User: The site I want to understand is awkward chemically. A greasy patch sits beside a loop rich in glycine, which offers few side chains to hold, and acidic residues ring the area, with a histidine and an arginine close by. The target is a HicB family antitoxin from a Verrucomicrobiota bacterium, and the binder is an antibody Fv, a VH paired with a VL.

Target sequence: MTRKQIKAQAAHYAKFVEWSDEDQCFIGRCPEIMAGGVHGGDEARVYAELCQAVEEMVGLIHTDGHAMPDPLGKKDFSGKFVLRVEPAMHHRLAAKALAAGESLNSFCVKTLVKA
Starting Fv, VH then VL: VH: EVQLQQSGAELVKPGASVKLSCTASGFSITSSDMHWVKQRPEQGLEWIGRIQSSDGLTKYDPKFQGKATITADTSSNTAYLQLSSLTSEDTAVYYCARLFGYPYWGQGTTLTVSS VL: DIVLTQSQKFMSTSVGDRVSVTCKASQNIDNFLAWYQQKPGQSPKALIYSASNRFSGVPDRFTGSGSGTDFTLTISNVQSEDLAEYFCQQFQSSPYTFGGGTKLEIK

Here is the predicted structure of the unmutated complex.
Amino acid sequence: MTRKQIKAQAAHYAKFVEWSDEDQCFIGRCPEIMAGGVHGGDEARVYAELCQAVEEMVGLIHTDGHAMPDPLGKKDFSGKFVLRVEPAMHHRLAAKALAAGESLNSFCVKTLVKA
Amino acid sequence: EVQLQQSGAELVKPGASVKLSCTASGFSITSSDMHWVKQRPEQGLEWIGRIQSSDGLTKYDPKFQGKATITADTSSNTAYLQLSSLTSEDTAVYYCARLFGYPYWGQGTTLTVSS
Amino acid sequence: DIVLTQSQKFMSTSVGDRVSVTCKASQNIDNFLAWYQQKPGQSPKALIYSASNRFSGVPDRFTGSGSGTDFTLTISNVQSEDLAEYFCQQFQSSPYTFGGGTKLEIK
């Protein structure tokens, strides 16, 4: 793979950088393709190092001849899943949907969009 | 090819200090955290700490505060674990590892503390 | 500190069997858990990241499952080369602790 191909593939994986009170530093993570994290005191530098680490991981997987992990953004999602809630929460959601003049599904979708 | 080459076995007396080395090839230690792990029979694996050599940021398990010192020399691409005031409890195999992305472990260094 | 408990220290099995190794965290660690295999005389080898994803090159007979506090490594169709000790490790927060290990013996 070329460097451009590696960067393009690596860009598909979700990366995040968060402050850790326990470590007293920023931690960069990319759980779709790697374990652990990149640590540092500067958030922007941690993100840059995380990107480089994911690119290295892409290169290693390719060199080993193994399949590249599918990123979540490329997976086919049907839009259907099962959410299991406590019976009391189910009742409250149904009552709120009725009060709003909506189906339970429509009410839940509007609520989830605000997440 | 990524490789972590550790220094050879050590036989030392109680009260002494020792400095174990871990030289990386196939990647720069400035691009990743380097970790040290202790292994004793019956005690399993114990995480000692890590260093981000790009900024010198270290973190230790409180159990190893004052016992262990992790350093790095970026010009030789080598991480170090120094253990002070050695006792029989320090007799163990010590591993260096890169634990982000694809994990790589050194071959281990056996330390024996004996009078 | 997050404590990882592997309640089974020893397990004995036969080639072709299915075994499950458990790891329980003292608090929620989401899916920030890895599994390692350590064969006698060797350093640890990574098997699973993020609780359920196999590292490149790991045989399909190794599967990880679970989230939160309860995690399982399942080895189906056990092979003689699976004789090893199996450890979990968490990456939620430092210190990045390990489980106590489970030694798998093949009869």

I number residues sequentially along each chain. What are the reported effects based on?

Reply: Both the structures and the outcomes are computed, not measured: each effect comes from an interface score given by a structure prediction model, so whether any of these designs really binds is unknown. In the starting model, VH D33 and R50 meet the target's H39, R50 also pairs with the target's D23, and VH F100 lies on the target's M34, G37, V38 and A53. From VL, Y49 covers the target's loop from E32 to A35.

User: Let's begin with that Y49, a framework residue next to CDR-L2. Its side chain hydrogen-bonds to the backbone of the target's E32 and packs against E32, I33, M34 and A35. What does Y49F do?

Reply: The mutation is predicted to be neutral, so the working design stays as it is. F49 loses the hydrogen bond and the contact with the target's E32 but still packs on I33, M34 and A35. Presumably the aromatic ring supplies most of what matters here, and the hydroxyl adds little.

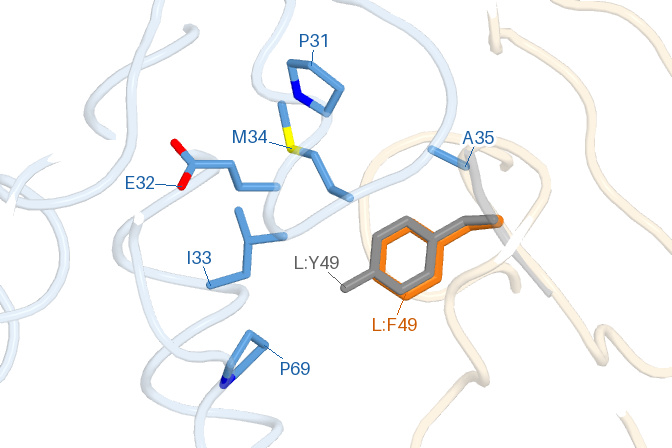
Close-up of VL Y49F beside the target's P31, E32, I33, M34, A35 and P69, with the old side chain in gray, the new one in orange and the target's residues in blue. Dashes in these pictures mark polar contacts in a single prediction; the text counts only contacts that most of the models share.

User: Now CDR-H2. VH D55 sits near the target's G40 and G41 with hardly any contact. What about D55E?

Reply: This one is predicted to improve binding, and E55 is carried forward. It packs on the target's G40 and hydrogen-bonds to the backbone of G41. Glutamate keeps the charge of aspartate on a longer side chain, and that extra length is probably what lets it engage a stretch with no side chains of its own. Nearby, VH K59 gains a salt bridge with the target's E22, while VH Q52 loses its hydrogen bond to E49.

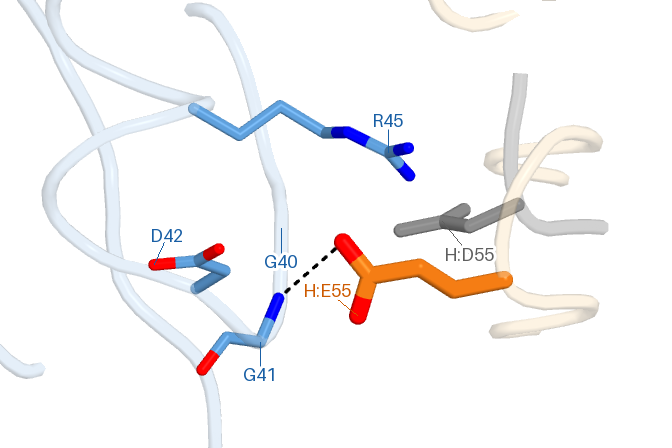
Close-up of VH D55E beside the target's G40, G41, D42 and R45.

User: The next mutant changes both chains: VH Y104D in CDR-H3, where the tyrosine only grazes the target's L60, and VL S94N in CDR-L3, where the serine hydrogen-bonds to the target's D23.

Reply: Y104D/S94N is predicted to be strongly deleterious, so neither mutation is kept. N94 still hydrogen-bonds to D23, whereas D104 has no lasting contact with the target. Elsewhere, VH D33 loses its hydrogen bond to the backbone of the target's H39, and VH G101 loses a backbone pairing with A35. Putting a charge near greasy L60 may be part of the trouble, but the two mutations are not tested apart.

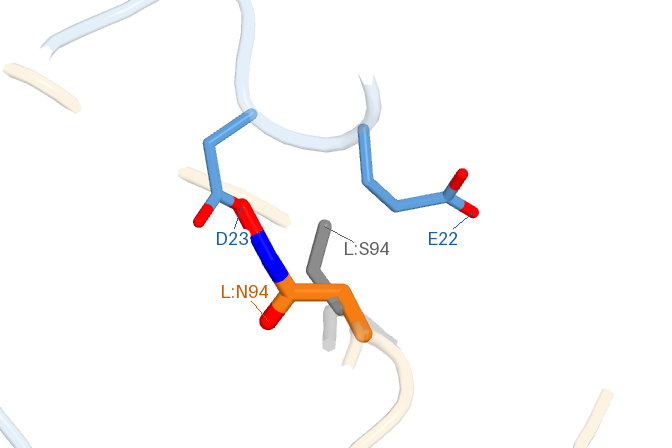
Close-up of VL S94N beside the target's E22 and D23.

User: Back to VL Y49, which in the working design hydrogen-bonds to the backbone of both E32 and I33 on the target. What if it becomes lysine, Y49K?

Reply: It is predicted to be severely damaging, and Y49 stays. K49 keeps some packing on the target's I33 and M34 but loses both hydrogen bonds and the contact with A35. It forms no salt bridge with the target's E32, despite the opposite charge. A likely reason is that a flexible, charged chain is a poor substitute for a flat aromatic ring over this mostly nonpolar stretch.

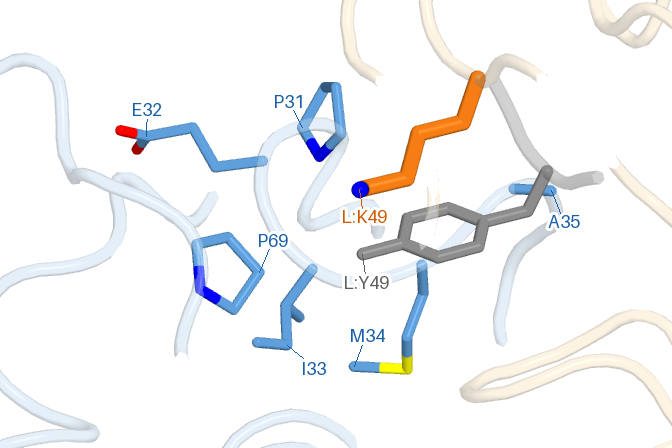
Close-up of VL Y49K beside the target's P31, E32, I33, M34, A35 and P69.

User: Another double mutant: VH L57Y in CDR-H2, where the leucine packs on the target's G40, with VL S94G, which removes the side chain near D23.

Reply: L57Y/S94G is predicted to bind much more weakly, and the working design is unchanged. Y57 has no steady contact with the target. G94 still reaches D23, now through its own backbone. VH R50 loses its salt bridge with D23, and E55 no longer packs on G40. The bulkier tyrosine may simply not fit where leucine did, though the pair can't show which mutation does the harm.

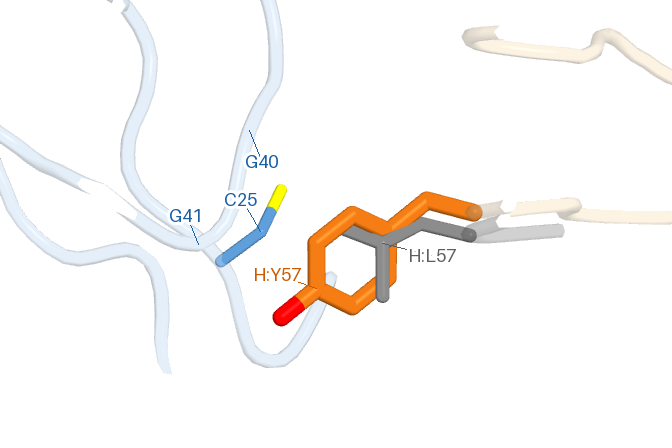
Close-up of VH L57Y beside the target's C25, G40 and G41.

User: What about VH Y102F in CDR-H3? That tyrosine packs on the target's L60, and the mutation removes only its hydroxyl.

Reply: Y102F is predicted to impair binding, so Y102 remains. The ring of F102 packs on the target's M57 instead of L60. VH D33 loses its hydrogen bond to the backbone of H39, and K59 its salt bridge with E22. Y102 shows no hydrogen bond to the target that phenylalanine would forfeit, so the contacts record the change without really explaining it.

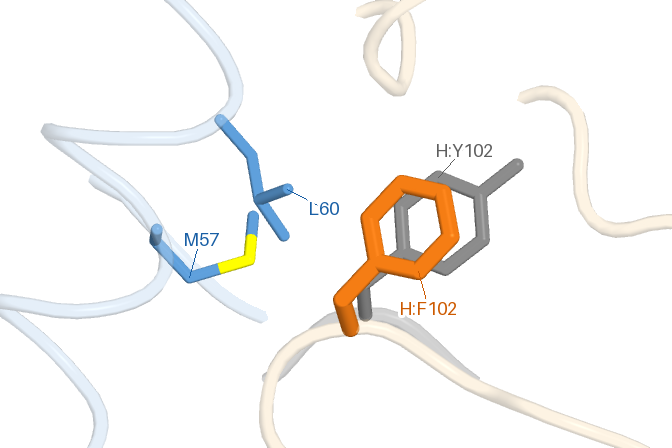
Close-up of VH Y102F beside the target's M57 and L60.

User: VH R50, in CDR-H2, has a salt bridge with the target's D23 and packs on H39. Does R50Y give up too much?

Reply: No, R50Y is predicted to be beneficial, and Y50 joins the working design. It exchanges the salt bridge for a hydrogen bond to D23 and still packs on the target's H39. The plausible gain is an aromatic surface against the histidine, with a polar group still available for the aspartate. VH L57 also picks up contact with C25, and VH P103 with A35.

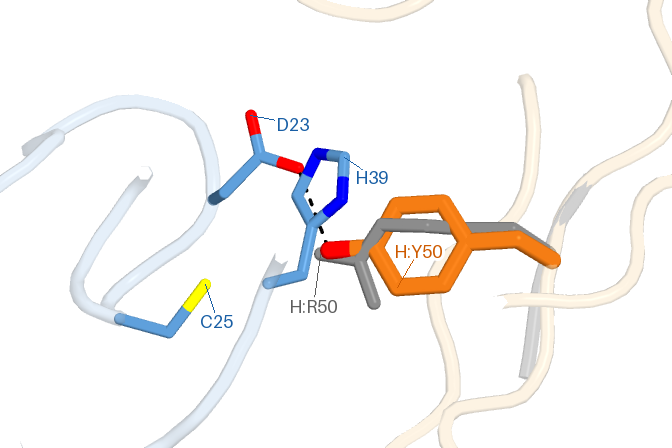
Close-up of VH R50Y beside the target's D23, C25 and H39.

User: Suppose arginine returns at that position while the neighbouring proline in CDR-H3 becomes lysine: VH Y50R/P103K.

Reply: That mutant is predicted to be highly deleterious, and both mutations are dropped. R50 regains the salt bridge with D23 and keeps its packing on H39, but K103 loses the proline's contact with the target's A35. The backbone pairing between VH G101 and A35 goes as well. Swapping a compact nonpolar residue for a charged one beside an alanine is a likely contributor, though the result belongs to the pair.

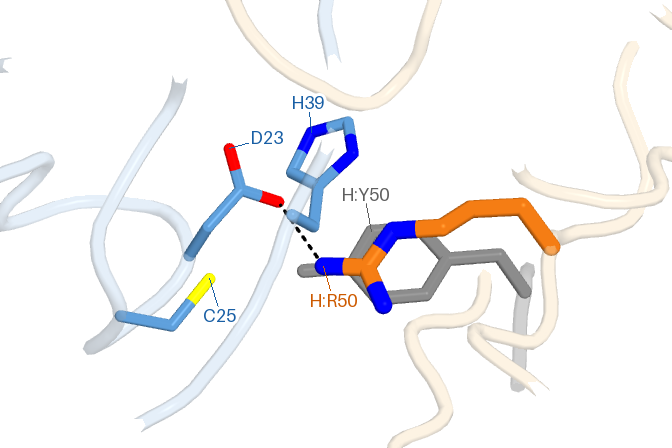
Close-up of VH Y50R beside the target's D23, C25 and H39.

User: VL Y49 once more, this time with a greasy side chain that isn't aromatic: Y49L.

Reply: Y49L is predicted to bind more weakly, so the tyrosine stays. L49 makes only slight contact with the target's I33, A35 and M57, where Y49 packs on E32, I33, M34 and A35. Being nonpolar is apparently not enough, and leucine probably covers too little of the loop.

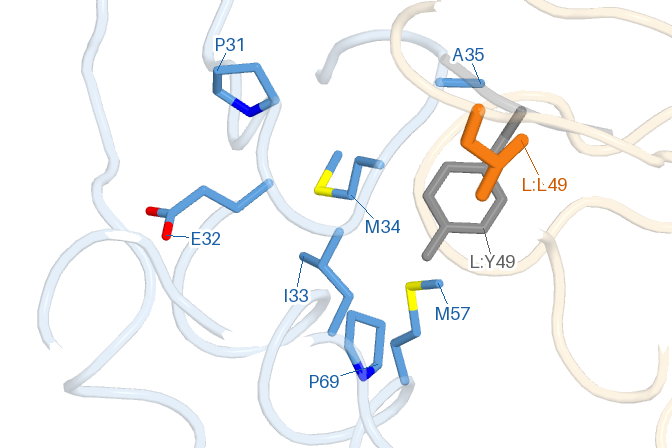
Close-up of VL Y49L beside the target's P31, E32, I33, M34, A35, M57 and P69.

User: VH F100, in CDR-H3, packs on the target's M34, G36, G37, V38 and A53. What does adding a hydroxyl do, as in F100Y?

Reply: It is predicted to be tolerated, with no real change, and F100 is retained. Y100 packs on the same five target residues. The ring seems to do the same job either way, and the hydroxyl finds no partner on the target.

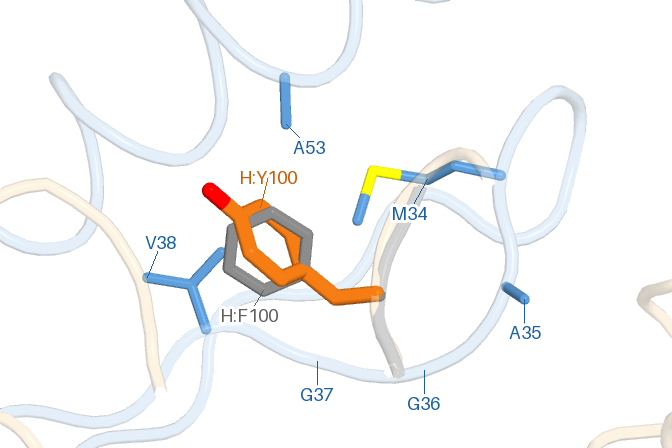
Close-up of VH F100Y beside the target's M34, A35, G36, G37, V38 and A53.

User: In CDR-H2, VH Q52 hydrogen-bonds to the target's E49. How does Q52K fare?

Reply: Q52K is predicted to be advantageous, and K52 is carried forward. It forms a salt bridge with E49 and hydrogen-bonds to the backbone of the target's H39. A positive charge facing a glutamate is the natural explanation. The one contact lost is between VL F55 and A35.

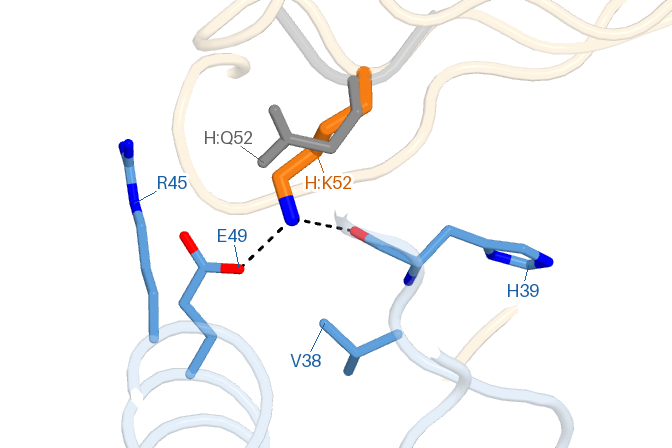
Close-up of VH Q52K beside the target's V38, H39, R45 and E49.

User: With K52 in place, what happens if VH Y50R is made alone?

Reply: Alone, it is predicted to be damaging, so Y50 stays. R50 again has its salt bridge with D23 and its packing on H39, yet the mutant loses VH P103's contact with A35 and VL Y49's hydrogen bond to the backbone of E32. As with R50Y, the salt bridge seems worth less than the tyrosine ring.

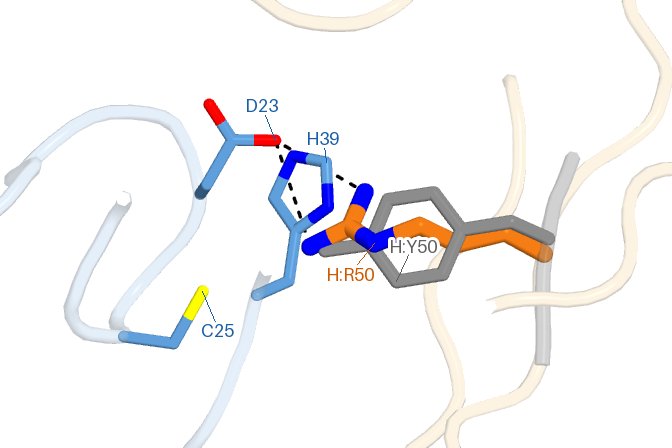
Close-up of VH Y50R beside the target's D23, C25 and H39 in the design that carries K52.

User: Next, VH F100R together with VL F91W. F91, in CDR-L3, packs on the target's G36 and hydrogen-bonds to R29 through its own backbone.

Reply: F100R/F91W is predicted to bind more tightly, and both mutations enter the working design. R100 gives up contact with the target's M34 and G36, keeps G37, V38 and A53, and adds a salt bridge with E56. W91 keeps both of F91's contacts, perhaps with a broader surface over the glycine. Which of the two brings the gain is open.

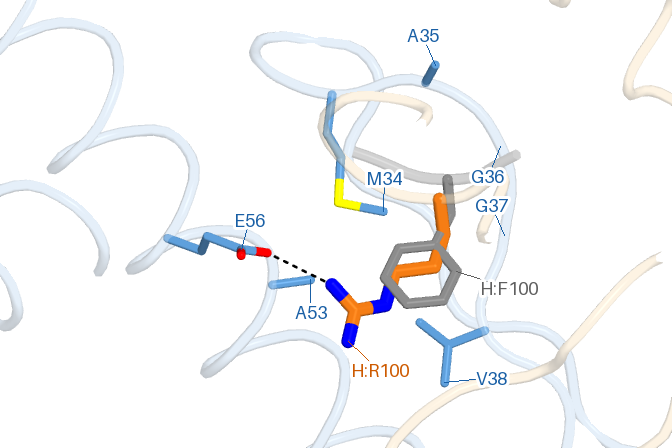
Close-up of VH F100R beside the target's M34, A35, G36, G37, V38, A53 and E56.

User: Then what does R100 contribute? Try VH R100Q, with W91 left in place.

Reply: R100Q is predicted to be neutral, and R100 is kept. Q100 loses the salt bridge with E56 and packs only on the target's V38, yet the prediction hardly moves. The charge at this position therefore appears to matter little. That makes W91 a candidate for the earlier gain, but F91W is never tested alone.

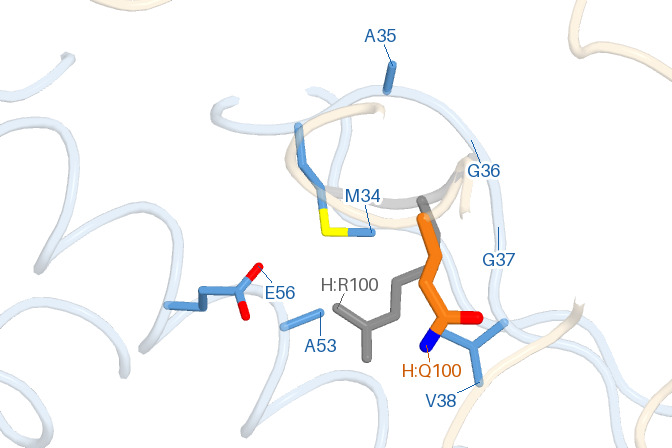
Close-up of VH R100Q beside the target's M34, A35, G36, G37, V38, A53 and E56.

User: And VH E55, which packs on the target's G40 and hydrogen-bonds to the backbone of G41? Consider E55L.

Reply: E55L is predicted to be profoundly damaging, and E55 stays. L55 only brushes G40 and cannot make the hydrogen bond to G41. VH D33 also loses its packing on H39 and its hydrogen bond to that residue's backbone, and Y50 loses its hydrogen bond to D23. A nonpolar side chain presumably can't satisfy the exposed backbone here.

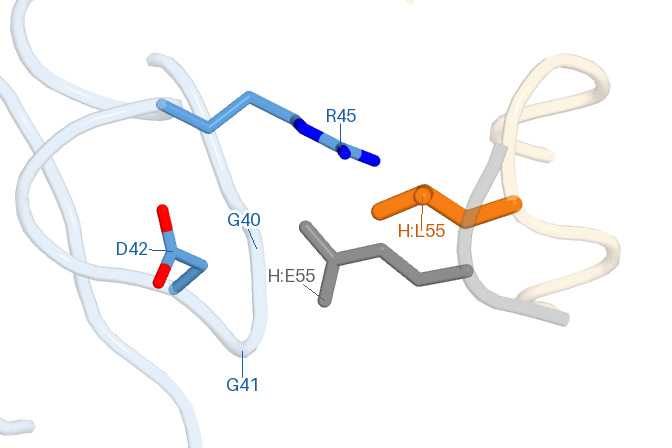
Close-up of VH E55L beside the target's G40, G41, D42 and R45.

User: So which design comes out best?

Reply: The best is the working design as it now stands, with VH R50Y/Q52K/D55E/F100R and VL F91W. It is predicted to bind far more tightly than the starting Fv, and the model places its interface with confidence.

Final Fv, VH then VL: VH: EVQLQQSGAELVKPGASVKLSCTASGFSITSSDMHWVKQRPEQGLEWIGYIKSSEGLTKYDPKFQGKATITADTSSNTAYLQLSSLTSEDTAVYYCARLRGYPYWGQGTTLTVSS VL: DIVLTQSQKFMSTSVGDRVSVTCKASQNIDNFLAWYQQKPGQSPKALIYSASNRFSGVPDRFTGSGSGTDFTLTISNVQSEDLAEYFCQQWQSSPYTFGGGTKLEIK

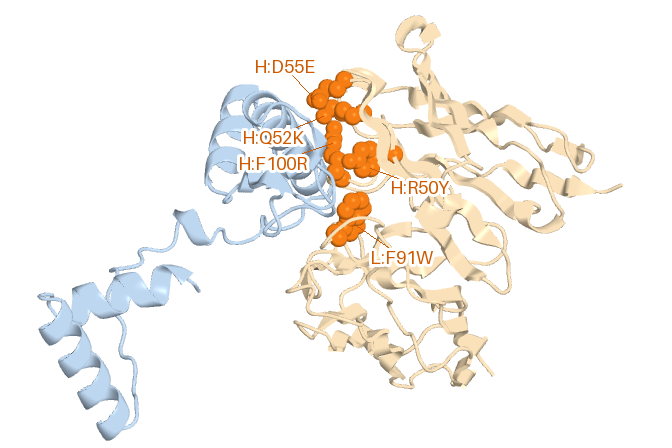
The whole final complex, with the target in pale blue, the binder in pale orange and the side chains that differ from the start as orange spheres.

User: What does this target want from a binder, then?

Reply: The predictions favor a CDR-H2 that matches each neighbour closely. At VH 50 they favor tyrosine over arginine, for the target's H39 and D23. At VH 52 they favor lysine, which faces E49, over glutamine. At VH 55 they favor glutamate, long enough and polar enough for G40 and G41, where aspartate does less well and leucine fails badly.

On the light chain, VL 49 needs an aromatic ring over the loop from E32 to A35: tyrosine and phenylalanine score alike, while leucine and especially lysine are worse. In CDR-H3, VH 102 favors tyrosine over phenylalanine, for reasons the contacts leave unclear. VH 100 is permissive, since phenylalanine matches tyrosine and, beside W91, arginine matches glutamine.

Some lessons stay tentative because mutations came in pairs. Tryptophan at VL 91 looks favorable, while tyrosine at VH 57, lysine at VH 103 and aspartate at VH 104 look risky. It also seems wise to protect VH D33's hydrogen bond to the backbone of H39, which is missing from several of the weaker mutants, though D33 itself is never changed. Above all, a new charge is predicted to help when it meets an opposite charge, as K52 does, but a salt bridge alone does not guarantee a better design, as R50 shows.